Tuning a minibinder against a Flavobacteriales outer membrane protein

The target is an outer membrane protein with a beta-barrel domain, from Flavobacteriales.

Target sequence: MTKIILKAIFIFSLLFSFNETQAQVSVSYFGNSNNTKIGVGYDFNEKLWTELRIYSGTSLANTTAEAVLNYNFLRKEKFRTYVGGGIVVNNLNGIVVPVGVQFTPFENLNNFSFHIELQLMYEVDYEDTFVNGFGGIRYKFN

Starting binder sequence: NELERLKSKFTSTLKKLIKAIKKADDSPDDIPEEENLKQAAEIFGLFYTMFLQVLEIEAEIARLNQ

Here is the predicted structure of the unmutated complex.
């Protein structure tokens, strides 16, 4: 009983931290010649953000889900570069290492960015490594 | 061969990106907006160039596997 109450207080405290800080929800749309990704992202702070992504397809049974955690290692007014790690599951199964840039050229539209990501993937079923590139846009809600 | 040429081109661009990132990291935070935008354009452009190079490498691998 006491452990359940402590866990509830901890989770509730985390929710307050997100509501008071730089936590922001985002949506992303990007792809390449082979795949399109749609993602929902969450900024924990200026440095650390996560994103859940679905590779676009005709059905959910035939797509891949991706979860990444990214760190902004260079932050300037007009751009940020990042590196991250994550997993993919379903049609592709493995580990991903994204490296990318978010470009925010418009001062009055800071919540809109252009996005280029290079992604190293180790696919465990084929035991093979791929490099993919993706380009697109990202919008953060205030 | 063509694949090795493409990989060498990618490596050369990666070296330029690393230099551009180091230059931006060494820059003061209070530089003029024009200079900040030039850094952004250079780094974004290098990422974009590498994106196109990955597509070229993927296409050449696919051609070789036919």
């Amino acid at each position: 009983m006491t452990k359940i109450i402590l866990k509830a207080i901890f989770i509730f405290s985390l929710l307050f931290s997100f509501n008071e800080t730089q936590a922001q929800v985002s949506v992303s749309y990007f792809g390449n010649s082979n795949n399109t990704k749609i993602g929902v992202g969450y900024d924990f702070n200026e440095k650390l953000w996560t994103e859940l992504r679905i590779y676009s397809g005709t059905s959910l049974a035939n797509t891949t889900a991706e979860a990444v955690l990214n760190y902004n290692f260079l932050r300037k007014e007009k751009f940020r570069t990042y590196v991250g790690g994550g997993i993919v599951v379903n049609n592709l199964n493995g580990i991903v290492v994204p490296v990318g840039v978010q470009f925010t050229p418009f001062e009055n539209l800071n919540n809109f960015s252009f996005h280029i990501e290079l992604q190293l993937m180790y696919e465990v079923d084929y035991e093979d490594t791929f490099v993919n590139g993706f380009g697109g846009i990202r919008y953060k809600f205030n | 061969n063509e694949l090795e040429r493409l990989k060498s081109k990618f490596t050369s661009t990666l070296k330029k990106l690393i230099k551009a990132i180091k230059k931006a990291d060494d820059s003061p935070d209070d530089i003029p907006e024009e200079e900040n935008l030039k850094q952004a354009a250079e780094i974004f452009g290098l990422f974009y160039t590498m994106f196109l190079q990955v597509l070229e490498i993927e296409a050449e691998i696919a051609r070789l596997n036919q």

Every structure and binding effect described here is computed rather than measured.

What does L to E at binder position 55 do? The starting design has no reliable placement on the target, so L55, in its second helix, has no assignable contacts.

Result: The mutation is predicted to be beneficial, and this variant becomes the current lead. E55 hydrogen bonds to both backbone and side chain of target loop residue S33. Leucine's side chain cannot make such bonds, which probably help anchor the helix.

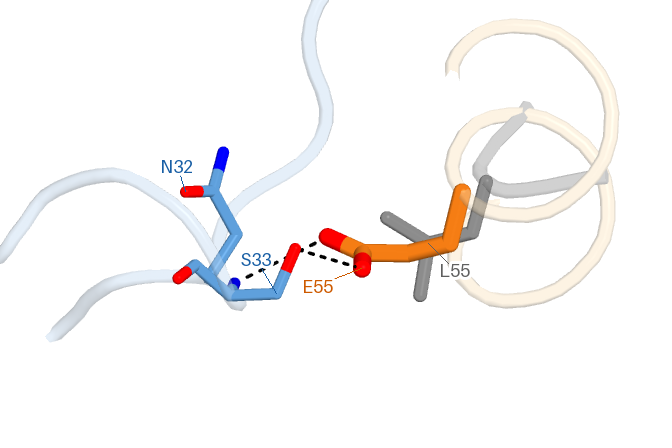
L to E at position 55 near target N32 and S33, with the old side chain gray, the new one orange and target residues blue. These views use one predicted model apiece and draw its polar contacts as dashes; only those that persist from model to model count as bonds in the text.

How does N to W at position 36 fare? Binder N36, also in the second helix, rests against target K78.

Result: The modelled interaction gets much weaker, and the binder has no dependable pose. Tryptophan may be too bulky here.

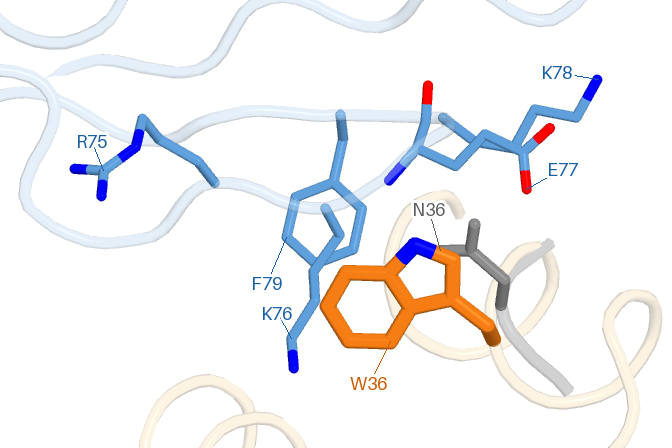
N to W at position 36, overlaid on the earlier pose near target K76, K78 and F79.

What about E to R at position 33? Binder E33 lies against target K78 and forms a salt bridge with it, but is also near the target's negatively charged E107.

Result: This is predicted to be strongly deleterious, leaving the binder's placement uncertain. Facing K78 with a positive charge probably costs more than any attraction to E107 repays.

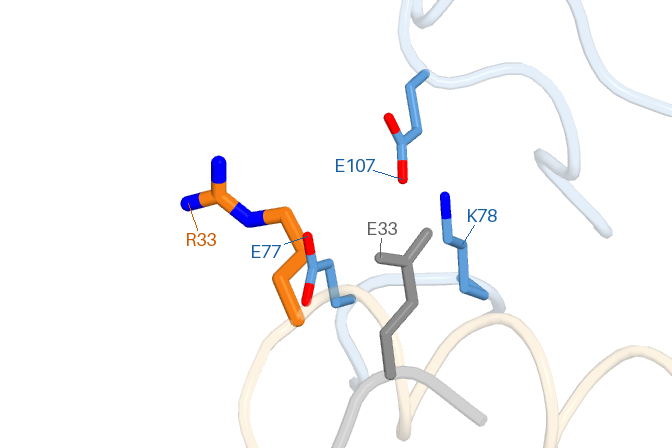
E to R at position 33, overlaid on the earlier pose near target E77, K78 and E107.

How does N to E at position 36 play out? It replaces the neutral amide touching target K78 with an acid.

Result: The modelled interaction weakens sharply, and no convincing pose emerges. A nearby lysine evidently does not guarantee a useful salt bridge.

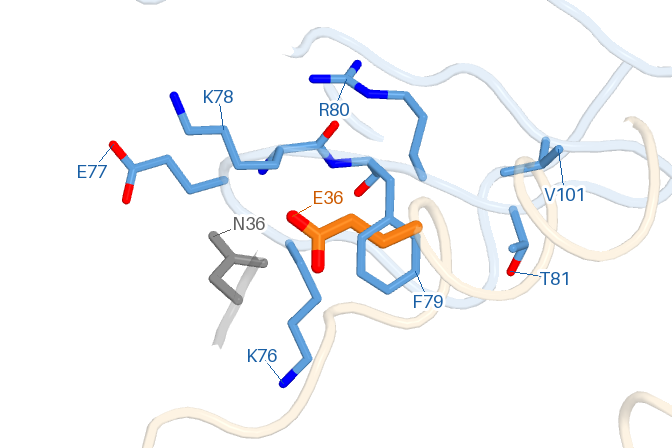
N to E at position 36, overlaid on the earlier pose near target E77, K78 and F79.

And N to D at position 36? Aspartate is charged, but shaped much like the asparagine that meets target K78.

Result: This too is predicted to be highly deleterious, with no reliable pose. Since tryptophan, glutamate and aspartate all fare badly, the site seems to want a side chain both small and neutral.

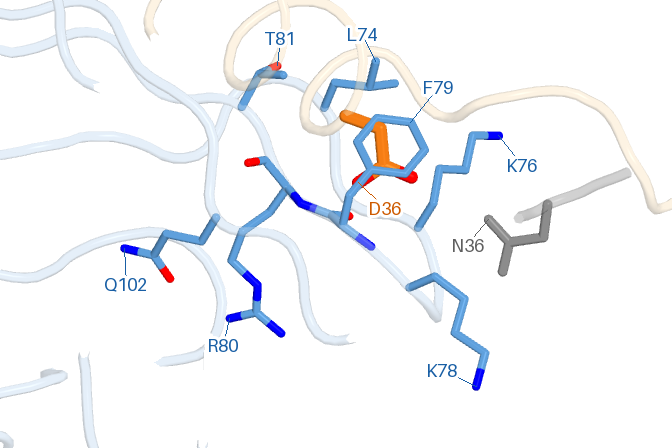
N to D at position 36, overlaid on the earlier pose near target K76, K78 and F79.

What happens with A to G at position 40? Binder A40, in the second helix, sits against target F79 and F103.

Result: The modelled interaction gets stronger, and G40 joins E55 in the current lead. Glycine only grazes those rings, but binder A24, L37 and A41 gain contacts with target F79, P105 and F103, respectively, while binder F44 loses target V101. Removing the methyl group may let the binder settle closer, outweighing glycine's usual cost in a helix.

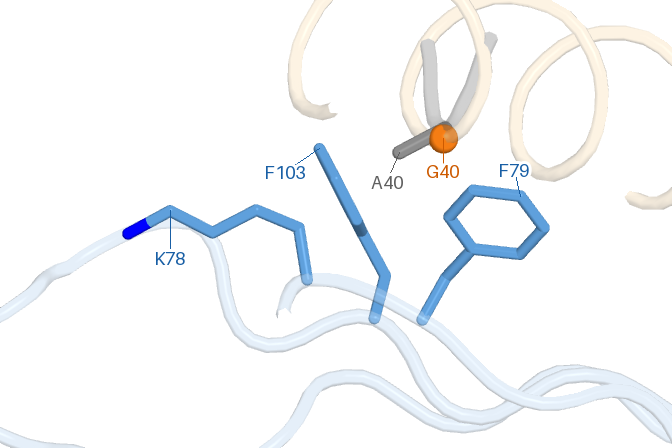
A to G at position 40, with target K78, F79 and F103.

What does F to I at position 47 change? Binder F47, further along that helix, covers target strand residues V99, G100, V101, I116 and L118.

Result: The mutation is predicted to be strongly deleterious. I47 keeps all those partners except V99. Binder F44 gains target V101 and H115, while binder V54 loses target N132. A flat ring probably spans this surface better than a shorter, branched side chain.

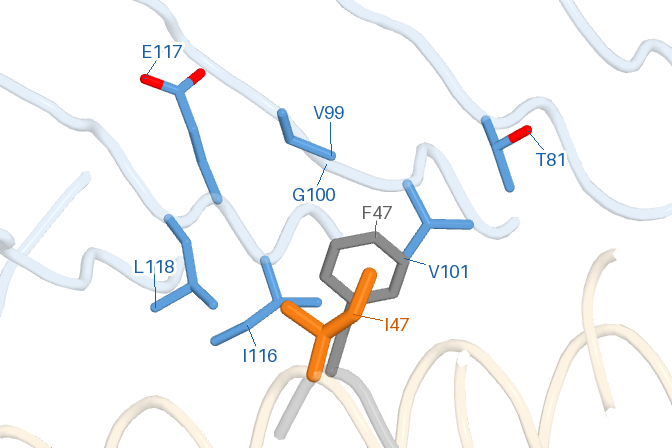
F to I at position 47, with target V99, G100, V101, I116 and L118.

How about G to P at position 40? Binder G40 makes only glancing contact with target F79 and F103.

Result: The modelled interaction gets far weaker. P40 presses against target K78, F79 and F103, and binder F44 regains target V101. However, binder A24 loses target F79, and binder E33 loses its packing and salt bridge with target K78. Proline likely distorts the helix and refills the space glycine freed.

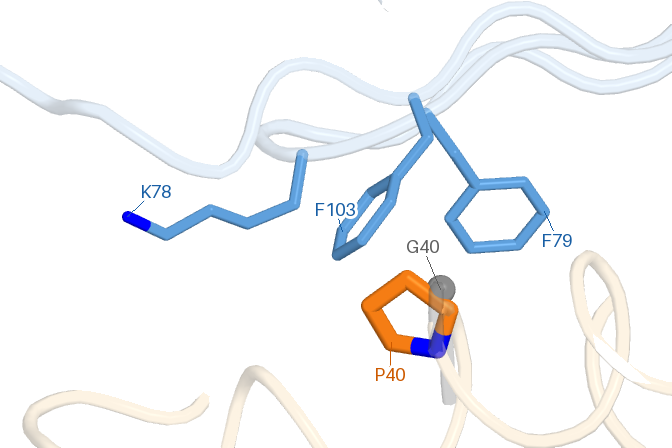
G to P at position 40, with target K78, F79 and F103.

What follows from E to S at position 33? This removes the charge that pairs with target K78 and lies near target E107.

Result: The change is predicted to be very deleterious, and the binder cannot be placed with confidence. Both serine and arginine give up the salt bridge, suggesting that it matters.

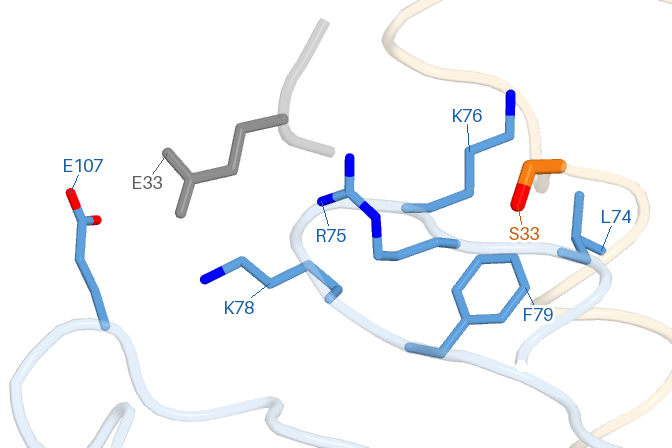
E to S at position 33, overlaid on the earlier pose near target K78 and E107.

What is the effect of V to L at position 54? Binder V54, in the second helix, touches target V131 and N132.

Result: The modelled interaction is much weaker. L54 keeps V131 but loses N132, perhaps because the longer side chain fits awkwardly in these surroundings.

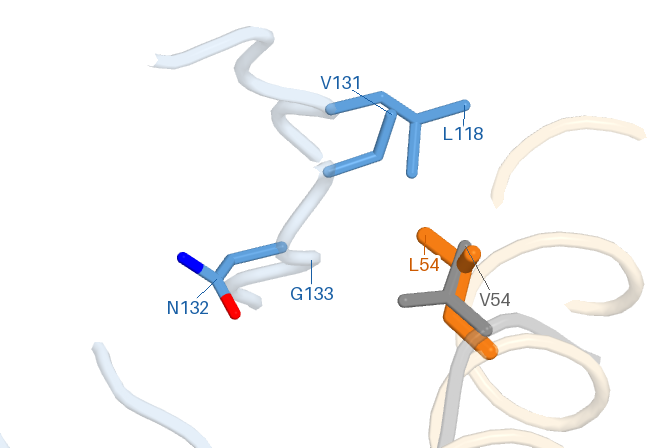
V to L at position 54, with target L118, V131, N132 and G133.

How does F to D at position 44 turn out? Binder F44, in the same helix, nestles among target F103, F114 and I116.

Result: It is predicted to be severely deleterious, with no trustworthy pose. The likely cause is trading a large ring for a charge that is costly to bury in a greasy patch.

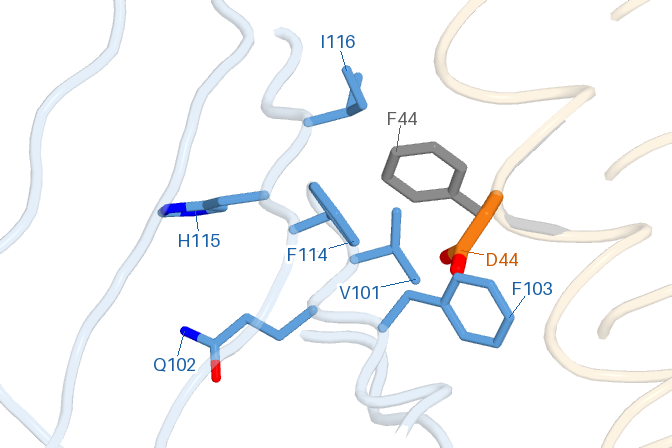
F to D at position 44, overlaid on the earlier pose near target F103, F114 and I116.

What about E to N at position 58? Binder E58, late in the second helix, only brushes target N34, V131 and N132.

Result: The modelled interaction gets much stronger, and N58 joins G40 and E55 in the current lead. It hydrogen bonds to target N132 and the backbone of target V131, although binder A24 loses target F79. A shorter amide that can both donate and accept hydrogen bonds probably suits this strand better than an acid.

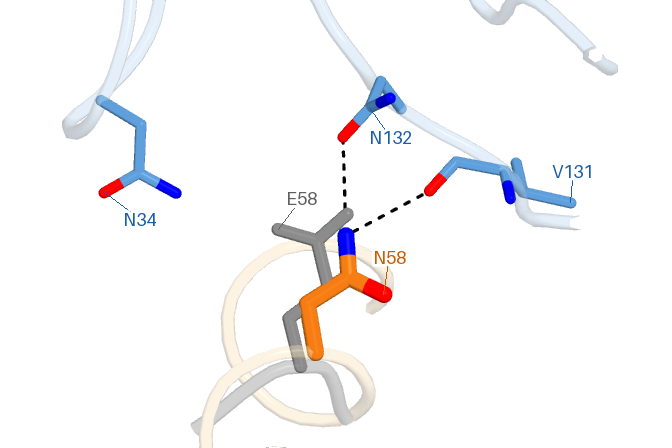
E to N at position 58, with target N34, V131 and N132.

What does D to H at position 25 do? Binder D25, in the first helix, leans on target L74.

Result: The mutation is predicted to be neutral and is not kept. H25 merely skims target F73 and L74, while binder A24 picks up L74, possibly compensating.

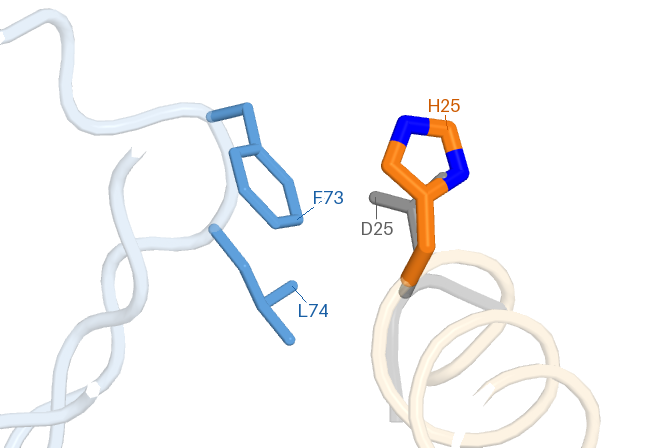
D to H at position 25, with target F73 and L74.

How does F to Y at position 47 fare? In the current lead, F47 lies across target V99, G100, V101 and I116.

Result: The modelled interaction is about unchanged, so F47 stays. Tyrosine keeps the same partners. Set beside isoleucine's outcome, this suggests that the aromatic ring is what counts.

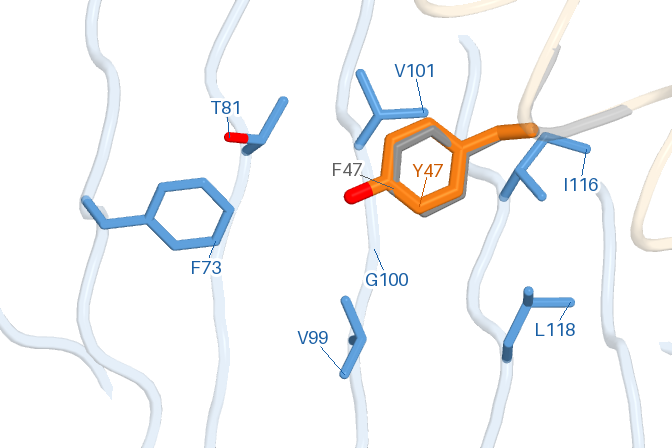
F to Y at position 47, with target V99, G100, V101 and I116.

What happens with S to D at position 27? S27, in the binder's loop, scarcely reaches target K76.

Result: This is predicted to be neutral, and S27 remains. D27 makes equally faint contact, probably too little for its charge to help.

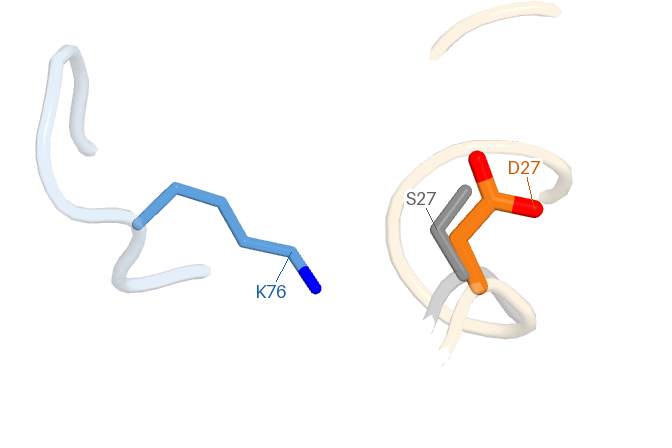
S to D at position 27, with target K76.

What does V to L at position 54 do with N58 in place? Binder V54 still touches target V131 and N132.

Result: The modelled interaction holds roughly steady, and V54 is retained. L54 now keeps both partners and adds target L118, while binder E33 comes near the like-charged target E77. The same mutation was predicted to be strongly deleterious alongside E58, so N58 may steady this end of the helix enough to accommodate leucine.

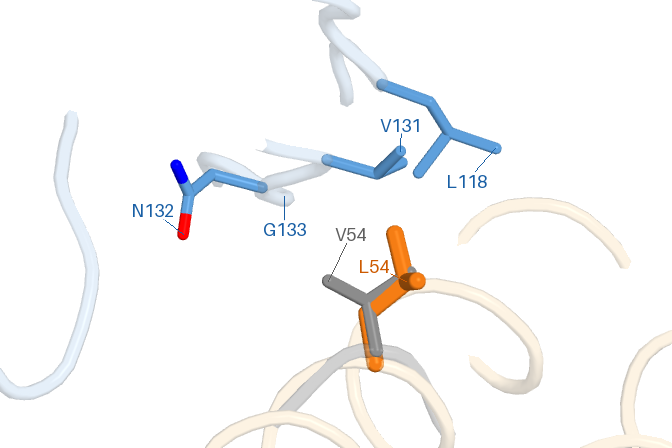
V to L at position 54, with target L118, V131, N132 and G133.

The best design in the series combines A to G at position 40, L to E at position 55 and E to N at position 58. Its modelled interaction is far stronger than the starting design's, and its interface is predicted with confidence.

Final binder sequence: NELERLKSKFTSTLKKLIKAIKKADDSPDDIPEEENLKQGAEIFGLFYTMFLQVEEINAEIARLNQ

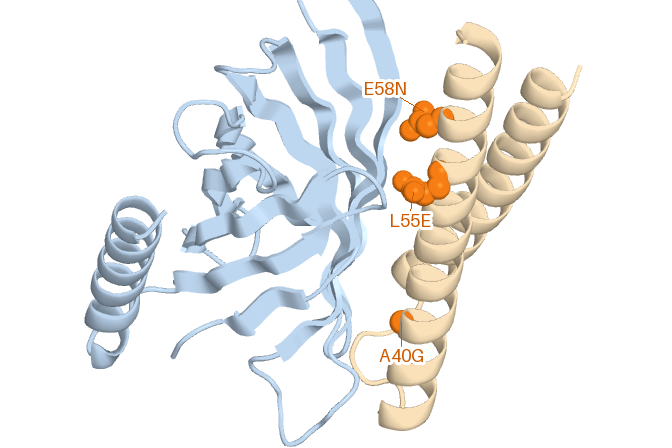
The final complex, with the target pale blue, the binder pale orange and side chains that differ from the start as orange spheres.

The predictions favor a binder whose second helix lays a hydrophobic face across the target's strands. Binder F44 meets target F103, F114 and I116, while phenylalanine or tyrosine at position 47 covers target V99 through V101. Binder L37, I43, M50 and F51 extend that face, though they were not varied. Glycine is preferred at position 40, beside target F79 and F103, and valine is the safer choice at 54.

Polar contacts flank this face. At one end, the predictions favor acidic E33 and small, neutral N36 against target K78. At the other, they favor hydrogen bonds from binder E55 to target S33 and from binder N58 to target V131 and N132. Binder positions 25 and 27 tolerate the mutations tried. The predictions argue against removing the acid at 33, or placing bulk or negative charge at 36, proline at 40, aspartate at 44 or isoleucine at 47.